Tuning a minibinder against ATP phosphoribosyltransferase

The surface this binder covered on ATP phosphoribosyltransferase, a bacterial enzyme of histidine biosynthesis, ran from a pair of helices across some short strands to the helices near the C terminus. It mixed aromatic and aliphatic side chains with scattered charges.

The target sequence: MKKNLSIALPTGRLLKKIVELLKEKGILEEDYEKLSKSRKLIFERNGFRLILAKPFDIPIYVSRRAADLGIAGNDVIWERKEDVYEIADLGIGKCELVLAAPADKGLSFEKELLWGKKLGTKYPKIAEDFLNYQGIQMDIVKLYGSVEIAPLVNLVDVILDLKETGRTLKENNLVIIKTIAQVSARLIVNPVCYKNRTNEILEIASLLEGSETN

The starting binder, 72 residues long: EEDEEEEQEEKVAERYEKLAKRFLKRFKEGNNSFGDYIEAIRLKKFFLDLIEAAEQVSDEFMILLEEFREFI

Co-folded model of the target and the binder:
């Protein structure tokens, strides 16, 4: 017996753009304003069960099948390392993962300059993977937020953080020394669900896929 | 009924082929090494897990997977 597929949706800034996409594609009929007034965290629309959850929790909702599908940035997906498949790039929420440092410290992306320095980030797993890929050893300092402040108060030397326009970095005298990845919202799926309901999942992936991807 | 099943199988194979070709094209044309590398690893795992669990894997899909192995 088949039941409605569930989709975990991230709260926060991406939710409005996701709701707009879902409305455009016929999964939702109401706009973001109506949904935000509801206060319901679980609801059903057009044969789907929709679940609102914090962005960093989306991958575990999907990997443990509290939801069949989820939408999350690849920064979250890569950092959480949950057992999920990425099956579409929605082309929304575009930004970059970057290394940045204070302009007045003369740091650049050179192994000798970075070796042994402190790297502050809310993405310690991505940082570890990147440093291993580059063959550079740095002291990773996990931060929960406000990462841009850390180098200004000499907590770290370099940060790994998201950049959309670069304005926040520039206003805090930080310069980008390396762009390491492109970030956008992705559709993820539970592996067992994908294998059992492949056609349905691939149709949803095609429906939500953005026109141009990185 | 047999025509419907054949048509449905054709759509599934087409979707797999389209997905694999799109990902391979991105990696062959990409200039960023780290982000593209992570994408490639995750995509490779996805397809290998699918093949390991699949009871029906087309020759065309196996060819695409071998191309993935050679690329990565």
């Amino acid at each position: 017996m088949k039941k409605n597929l569930s989709i975990a949706l991230p709260t926060g800034r991406l939710l409005k753009k996701i709701v707009e996409l879902l409305k455009e594609k016929g999964i939702l009929e109401e706009d973001y304003e109506k949904l935000s007034k509801s206060r319901k965290l679980i609801f059903e629309r057009n044969g789907f069960r929709l679940i609102l959850a914090k962005p960093f929790d989306i991958p575990i909702y999907v990997s443990r099948r509290a939801a069949d599908l989820g939408i999350a940035g690849n920064d979250v997906i890569w950092e959480r390392k949950e057992d999920v498949y990425e099956i579409a790039d929605l082309g929304i929420g575009k930004c970059e993962l970057v290394l940045a440092a204070p302009a007045d410290k003369g740091l650049s992306f050179e192994k000798e300059l970075l070796w042994g320095k402190k790297l502050g980030t809310k993405y310690p797993k991505i940082a570890e993977d990147f440093l291993n890929y580059q063959g550079i050893q740095m002291d990773i300092v996990k931060l929960y937020g406000s990462v841009e402040i850390a180098p200004l108060v000499n907590l770290v030397d370099v940060i790994l953080d998201l950049k959309e326009t670069g304005r926040t970095l520039k206003e805090n005298n930080l310069v980008i020394i390396k762009t390491i990845a492109q970030v956008s919202a992705r559709l993820i799926v539970n592996p067992v669900c994908y294998k059992n309901r492949t056609n349905e999942i691939l149709e949803i992936a095609s429906l939500l896929e953005g026109s141009e991807t990185n | 009924e047999e025509d419907e099943e054949e048509e449905q199988e054709e759509k599934v194979a087409e979707r797999y082929e389209k997905l694999a070709k799109r990902f391979l094209k991105r990696f062959k044309e990409g200039n960023n090494s780290f982000g593209d590398y992570i994408e490639a690893i995750r995509l490779k795992k996805f397809f290998l897990d699918l093949i390991e669990a699949a009871e029906q894997v087309s020759d065309e899909f196996m060819i695409l997977l071998e191309e993935f192995r050679e690329f990565i």

All structures here were modeled, so every effect on binding is a prediction rather than a measurement. Residues numbered up to 72 belong to the binder, and all higher numbers to the target. The binder's first helix lay against target T198 and L202, while its second crossed Y133, W78 and Y85. Each round was compared with the baseline, the best design up to that point.

Round 1 made the substitution V12R in the first helix, where valine only grazed target N199. Predicted binding was improved, and R12 entered the baseline. The arginine packed against T198 and L202 and hydrogen bonded to N199, probably because its long chain and polar tip spanned a gap that valine could not.

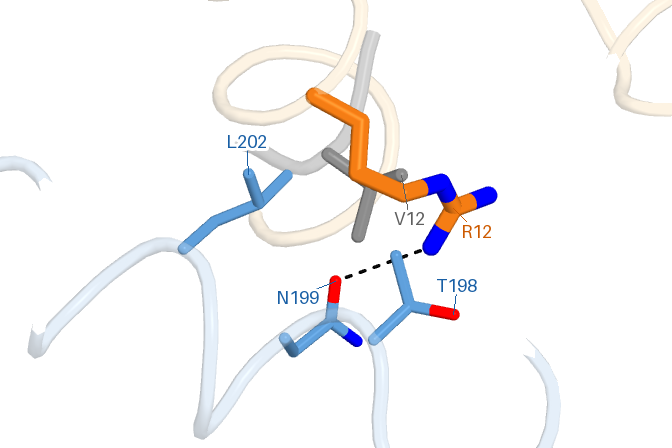
V12R beside target T198, N199 and L202, with the old side chain gray, the new one orange and target residues blue. Only one of the repeated predictions is pictured each time, with dashes for its possible hydrogen bonds; the description keeps to bonds found in a majority of the models.

Round 2 combined E39D, R42Q and E55Q. In the second helix, E39 and R42 both lay against W78 and formed salt bridges, with R186 and E86 respectively. E55, in a loop, had no lasting target contact. Computed binding went down sharply. D39 kept its bridge but left W78, while Q42 stayed on W78 without the E86 bridge. Either loss could have mattered, and this round could not separate them.

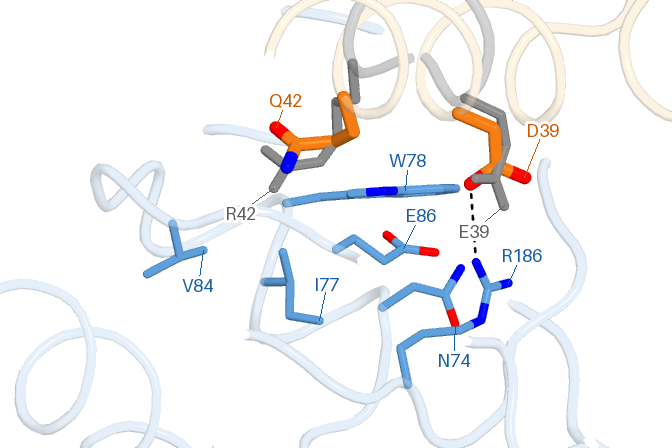
E39D and R42Q with nearby target residues including W78, E86 and R186.

Round 3 tried K18R, at a first-helix lysine that just brushed E209. Predicted binding was essentially unchanged, and the baseline stood. R18 found no steady partner, and the bridge from binder R22 to E209 disappeared.

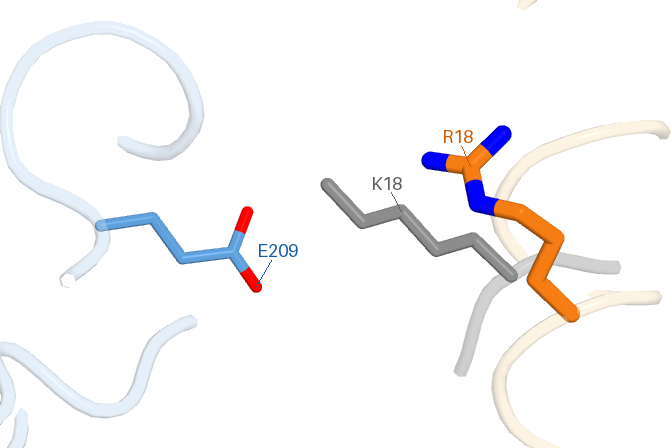
K18R and target E209.

In round 4, I38M replaced a second-helix isoleucine resting on W78. The substitution was predicted to be damaging. Methionine still touched W78 and also reached D129, but R42 lost its hold on E86. The compact, branched isoleucine may have suited this spot better than a flexible chain.

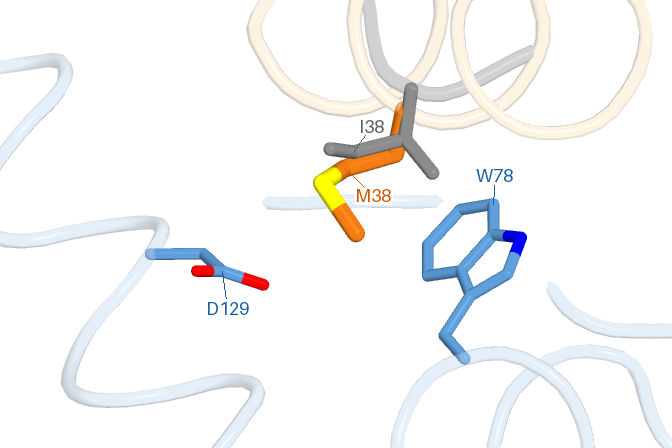
I38M with target W78 and D129.

Round 5 tested L24I, at a first-helix position with no steady target contact. It was predicted to be tolerated but was not kept. Isoleucine also stayed clear of the target, consistent with a conservative swap outside the interface.

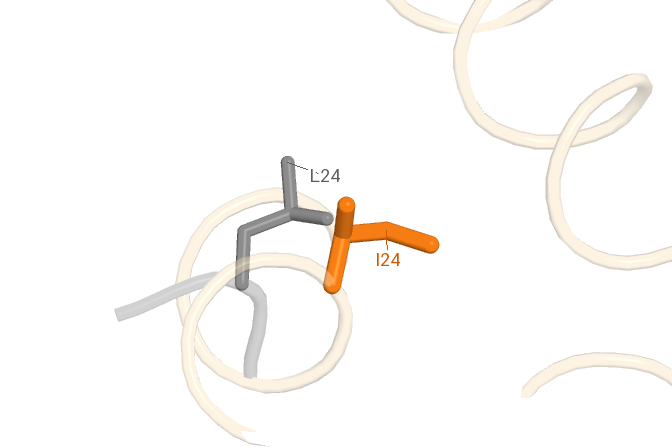
L24I, with no target residue close enough to draw.

Round 6 brought R15Q. In the baseline, this first-helix arginine hydrogen bonded to the backbone of I87, packed against L202 and paired with E209. Predicted binding was reduced. Glutamine retained only the L202 contact, apparently lacking the reach and charge to serve both polar partners.

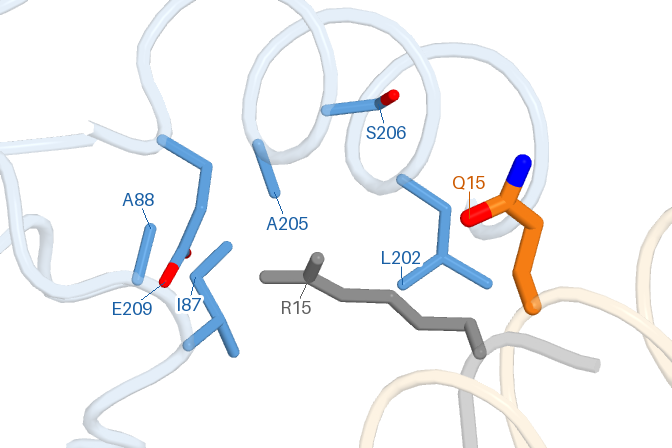
R15Q among target residues including I87, L202 and E209.

Round 7 joined A13Q, Y16F and K18R, all in the first helix. A13 had no steady contact, Y16 packed against Y194 and hydrogen bonded to it, and K18 grazed E209. Computed binding went up, and all three were carried forward. R18 now bridged to E209, while neither Q13 nor F16 held a contact. Nearby, Q8 moved from N199 to T198 and R12 gained Y194, so the helix may have settled differently. No single substitution could be credited, and K18R alone had made no difference.

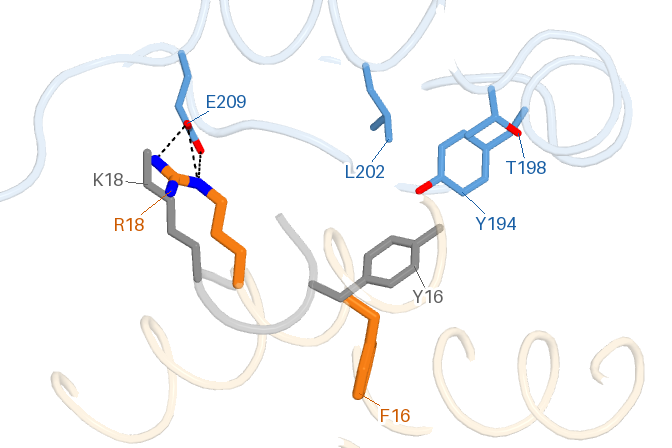
Y16F and K18R with target Y194, T198, L202 and E209.

Round 8 introduced A53Y in the second helix, where alanine by then had no steady contact. Predicted binding stayed about level, so the baseline was retained. The tyrosine merely skimmed K195, suggesting that the extra bulk found little to pack against.

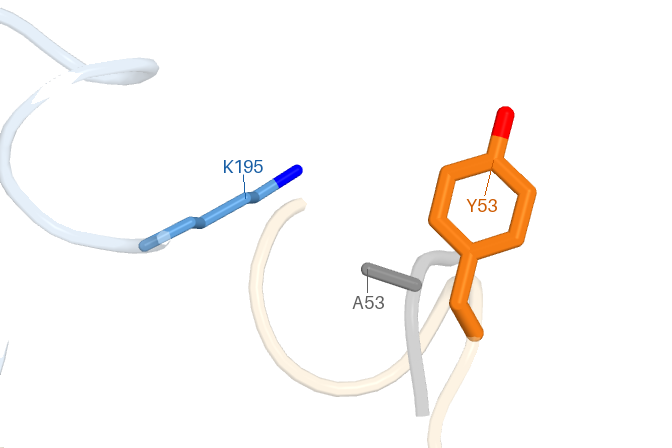
A53Y and target K195.

Round 9 revisited position 12 with R12M. The arginine lay along Y194, K195 and T198, hydrogen bonding to T198 and the K195 backbone. Computed binding fell. Methionine still packed against Y194 and T198 but made neither hydrogen bond. Together with the earlier valine, this suggested that the site favored a polar tip as well as length.

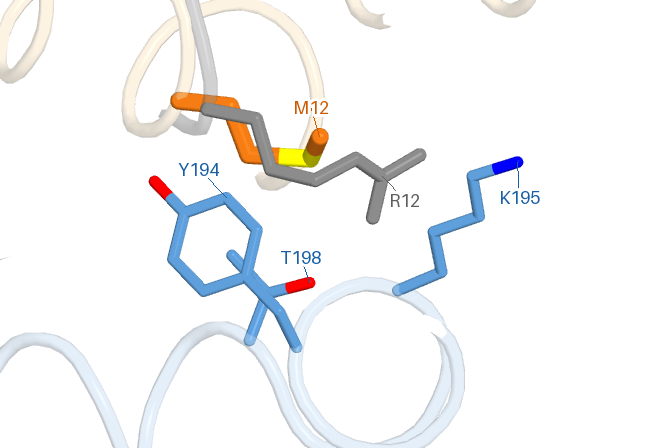
R12M with target Y194, K195 and T198.

The substitution in round 10 was E29S, at a first-helix glutamate with no lasting target partner. Predicted binding was about the same, and E29 stayed. Serine found no partner either, so this charge seemed to matter little.

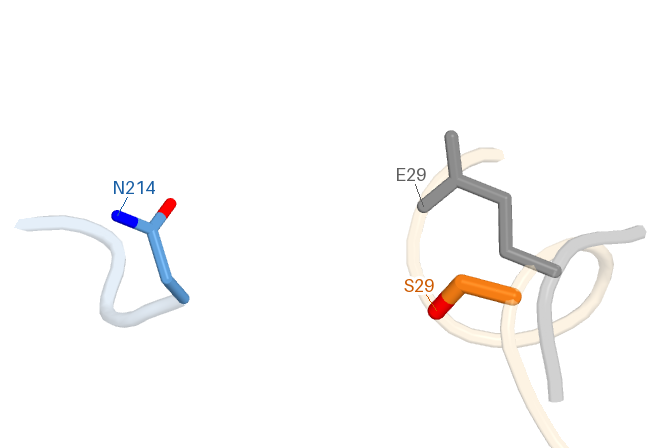
E29S and target N214.

Round 11 made R26Q, also in the first helix, where the baseline arginine had no steady contact. The change was predicted to be damaging. Glutamine made no steady contact either, and the contacts offered no explanation for the loss.

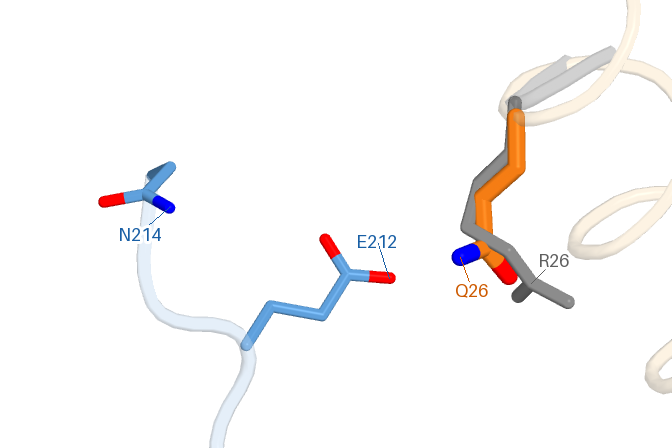
R26Q with target E212 and N214.

Round 12 grouped R18Y, R22M and E39A. Both first-helix arginines bridged to E209, while E39 lay on W78 and bridged to R186. Predicted binding was reduced. Y18 packed against E209 and hydrogen bonded to it, M22 rested on E212, and A39 hardly reached W78. The new contacts probably failed to make up for the lost charge pairs, though each substitution's share was unclear.

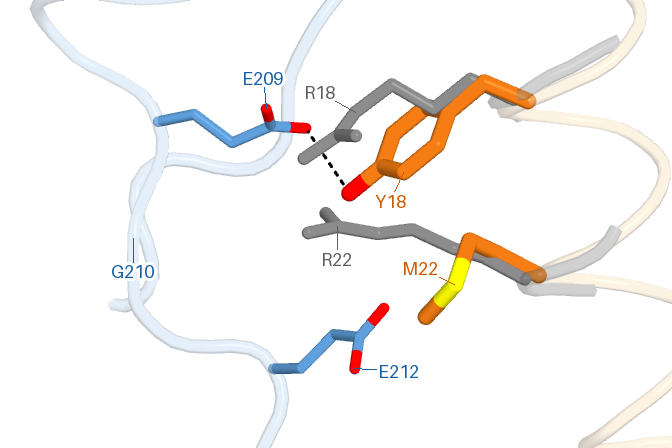
R18Y and R22M with target E209, G210 and E212.

Round 13 reversed a charge in the second helix with D49R. The aspartate packed against Y85 and hydrogen bonded to it, while sitting close to the similarly charged D83. This was predicted to be advantageous, and R49 joined the baseline. Arginine formed a salt bridge with D83 and packed against Y85 and P191, while binder F16 gained contacts with Y85 and I87. Turning a repulsion into an attraction was the likeliest reason.

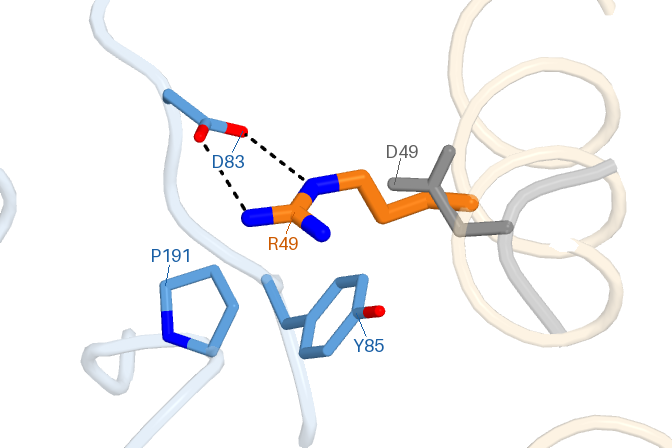
D49R with target D83, Y85 and P191.

Round 14 tested R42Q alone, replacing the arginine that lay on W78 and paired with E86. Computed binding dropped steeply. Glutamine touched both residues but could not form the salt bridge, and the binder shifted on the target, losing contacts as far away as Q8 and K11. The charge pair thus appeared to anchor the binder, and its loss could account for much of the drop in round 2.

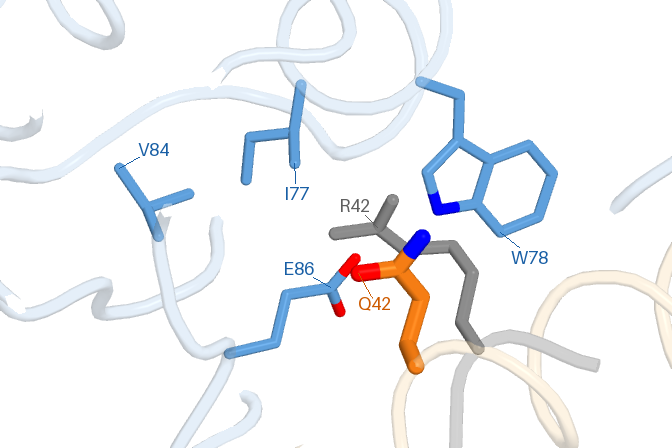
R42Q with target I77, W78, V84 and E86.

In round 15, R22E replaced an arginine that bridged to E209. Predicted binding was reduced. The glutamate now placed a negative charge beside E209, presumably trading attraction for repulsion.

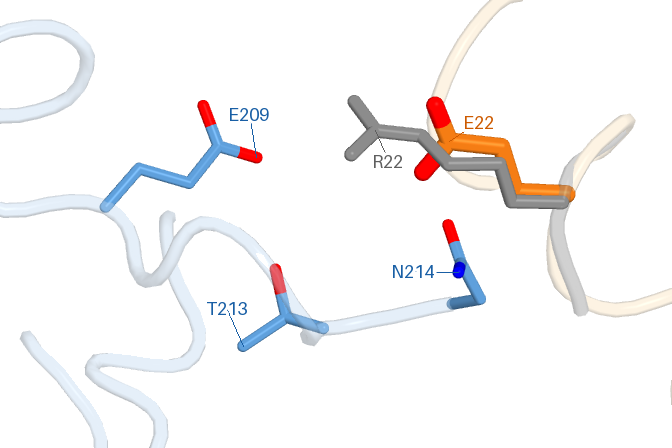
R22E with target E209, T213 and N214.

Round 16 tried Q8E, early in the first helix, where glutamine packed against T198. It was predicted to be tolerated, with no clear gain, and was not adopted. Glutamate kept that packing and added a hydrogen bond to N199, so the site seemed to accept either of these similarly shaped residues.

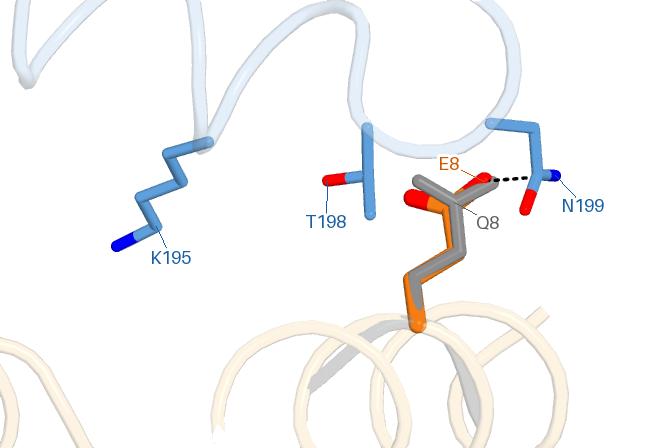
Q8E with target K195, T198 and N199.

Round 17 made K11Q, at a first-helix lysine hydrogen bonded to N199. Computed binding went down. Glutamine only brushed T198, N199 and L202, and F16 lost its packing on Y85 and I87. The shorter side chain may have been unable to hold the bond to N199.

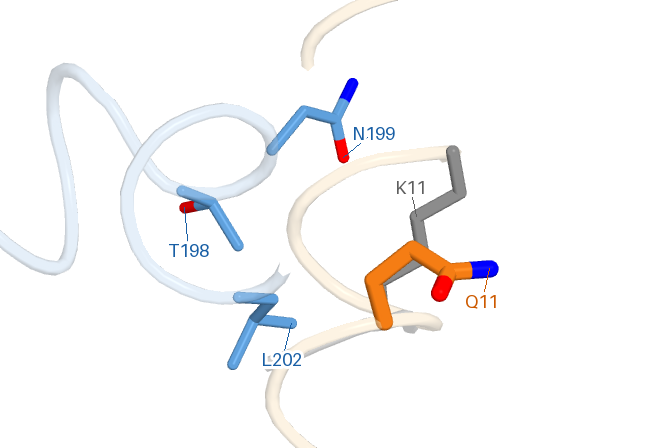
K11Q with target T198, N199 and L202.

The best design overall came from round 13 and carried V12R, A13Q, Y16F, K18R and D49R. Its predicted binding was greatly improved over the start, and its interface was modeled with confidence.

The final sequence: EEDEEEEQEEKRQERFERLAKRFLKRFKEGNNSFGDYIEAIRLKKFFLRLIEAAEQVSDEFMILLEEFREFI

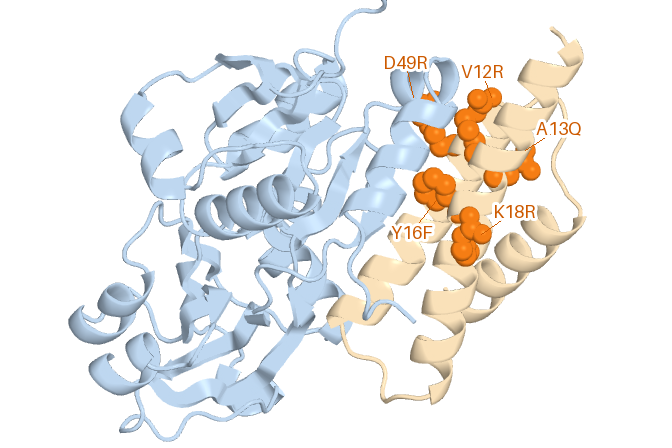
The final complex, with the target pale blue, the binder pale orange and side chains that differ from the start shown as orange spheres.

Against this target, the predictions favored long, positively charged side chains at specific sites. In the second helix, R42 paired with E86 and R49 with D83. In the first, R15 and R22 paired with E209, K11 reached N199, and R12 combined packing with hydrogen bonds along Y194, K195 and T198. Positive charge was not the rule everywhere, since the acidic E39 faced R186, although it was never changed alone.

Between these polar contacts, the models favored hydrophobic packing. I38 sat on W78, where isoleucine did better than methionine. F16, F46 and L50 gathered around Y85, L19 met I87, and F34 and Y37 covered Y133, next to a backbone hydrogen bond from G35 to I180. None of those seven positions was tested individually.

The predictions argued against acidic residues at 22 and 49, methionine at 12, and glutamine at 11, 15 or, unexplained, 26. The swaps tried at 8, 24, 29 and 53 made little difference. Above all, they favored keeping the arginine at 42, whose replacement cost the most predicted binding of any single substitution.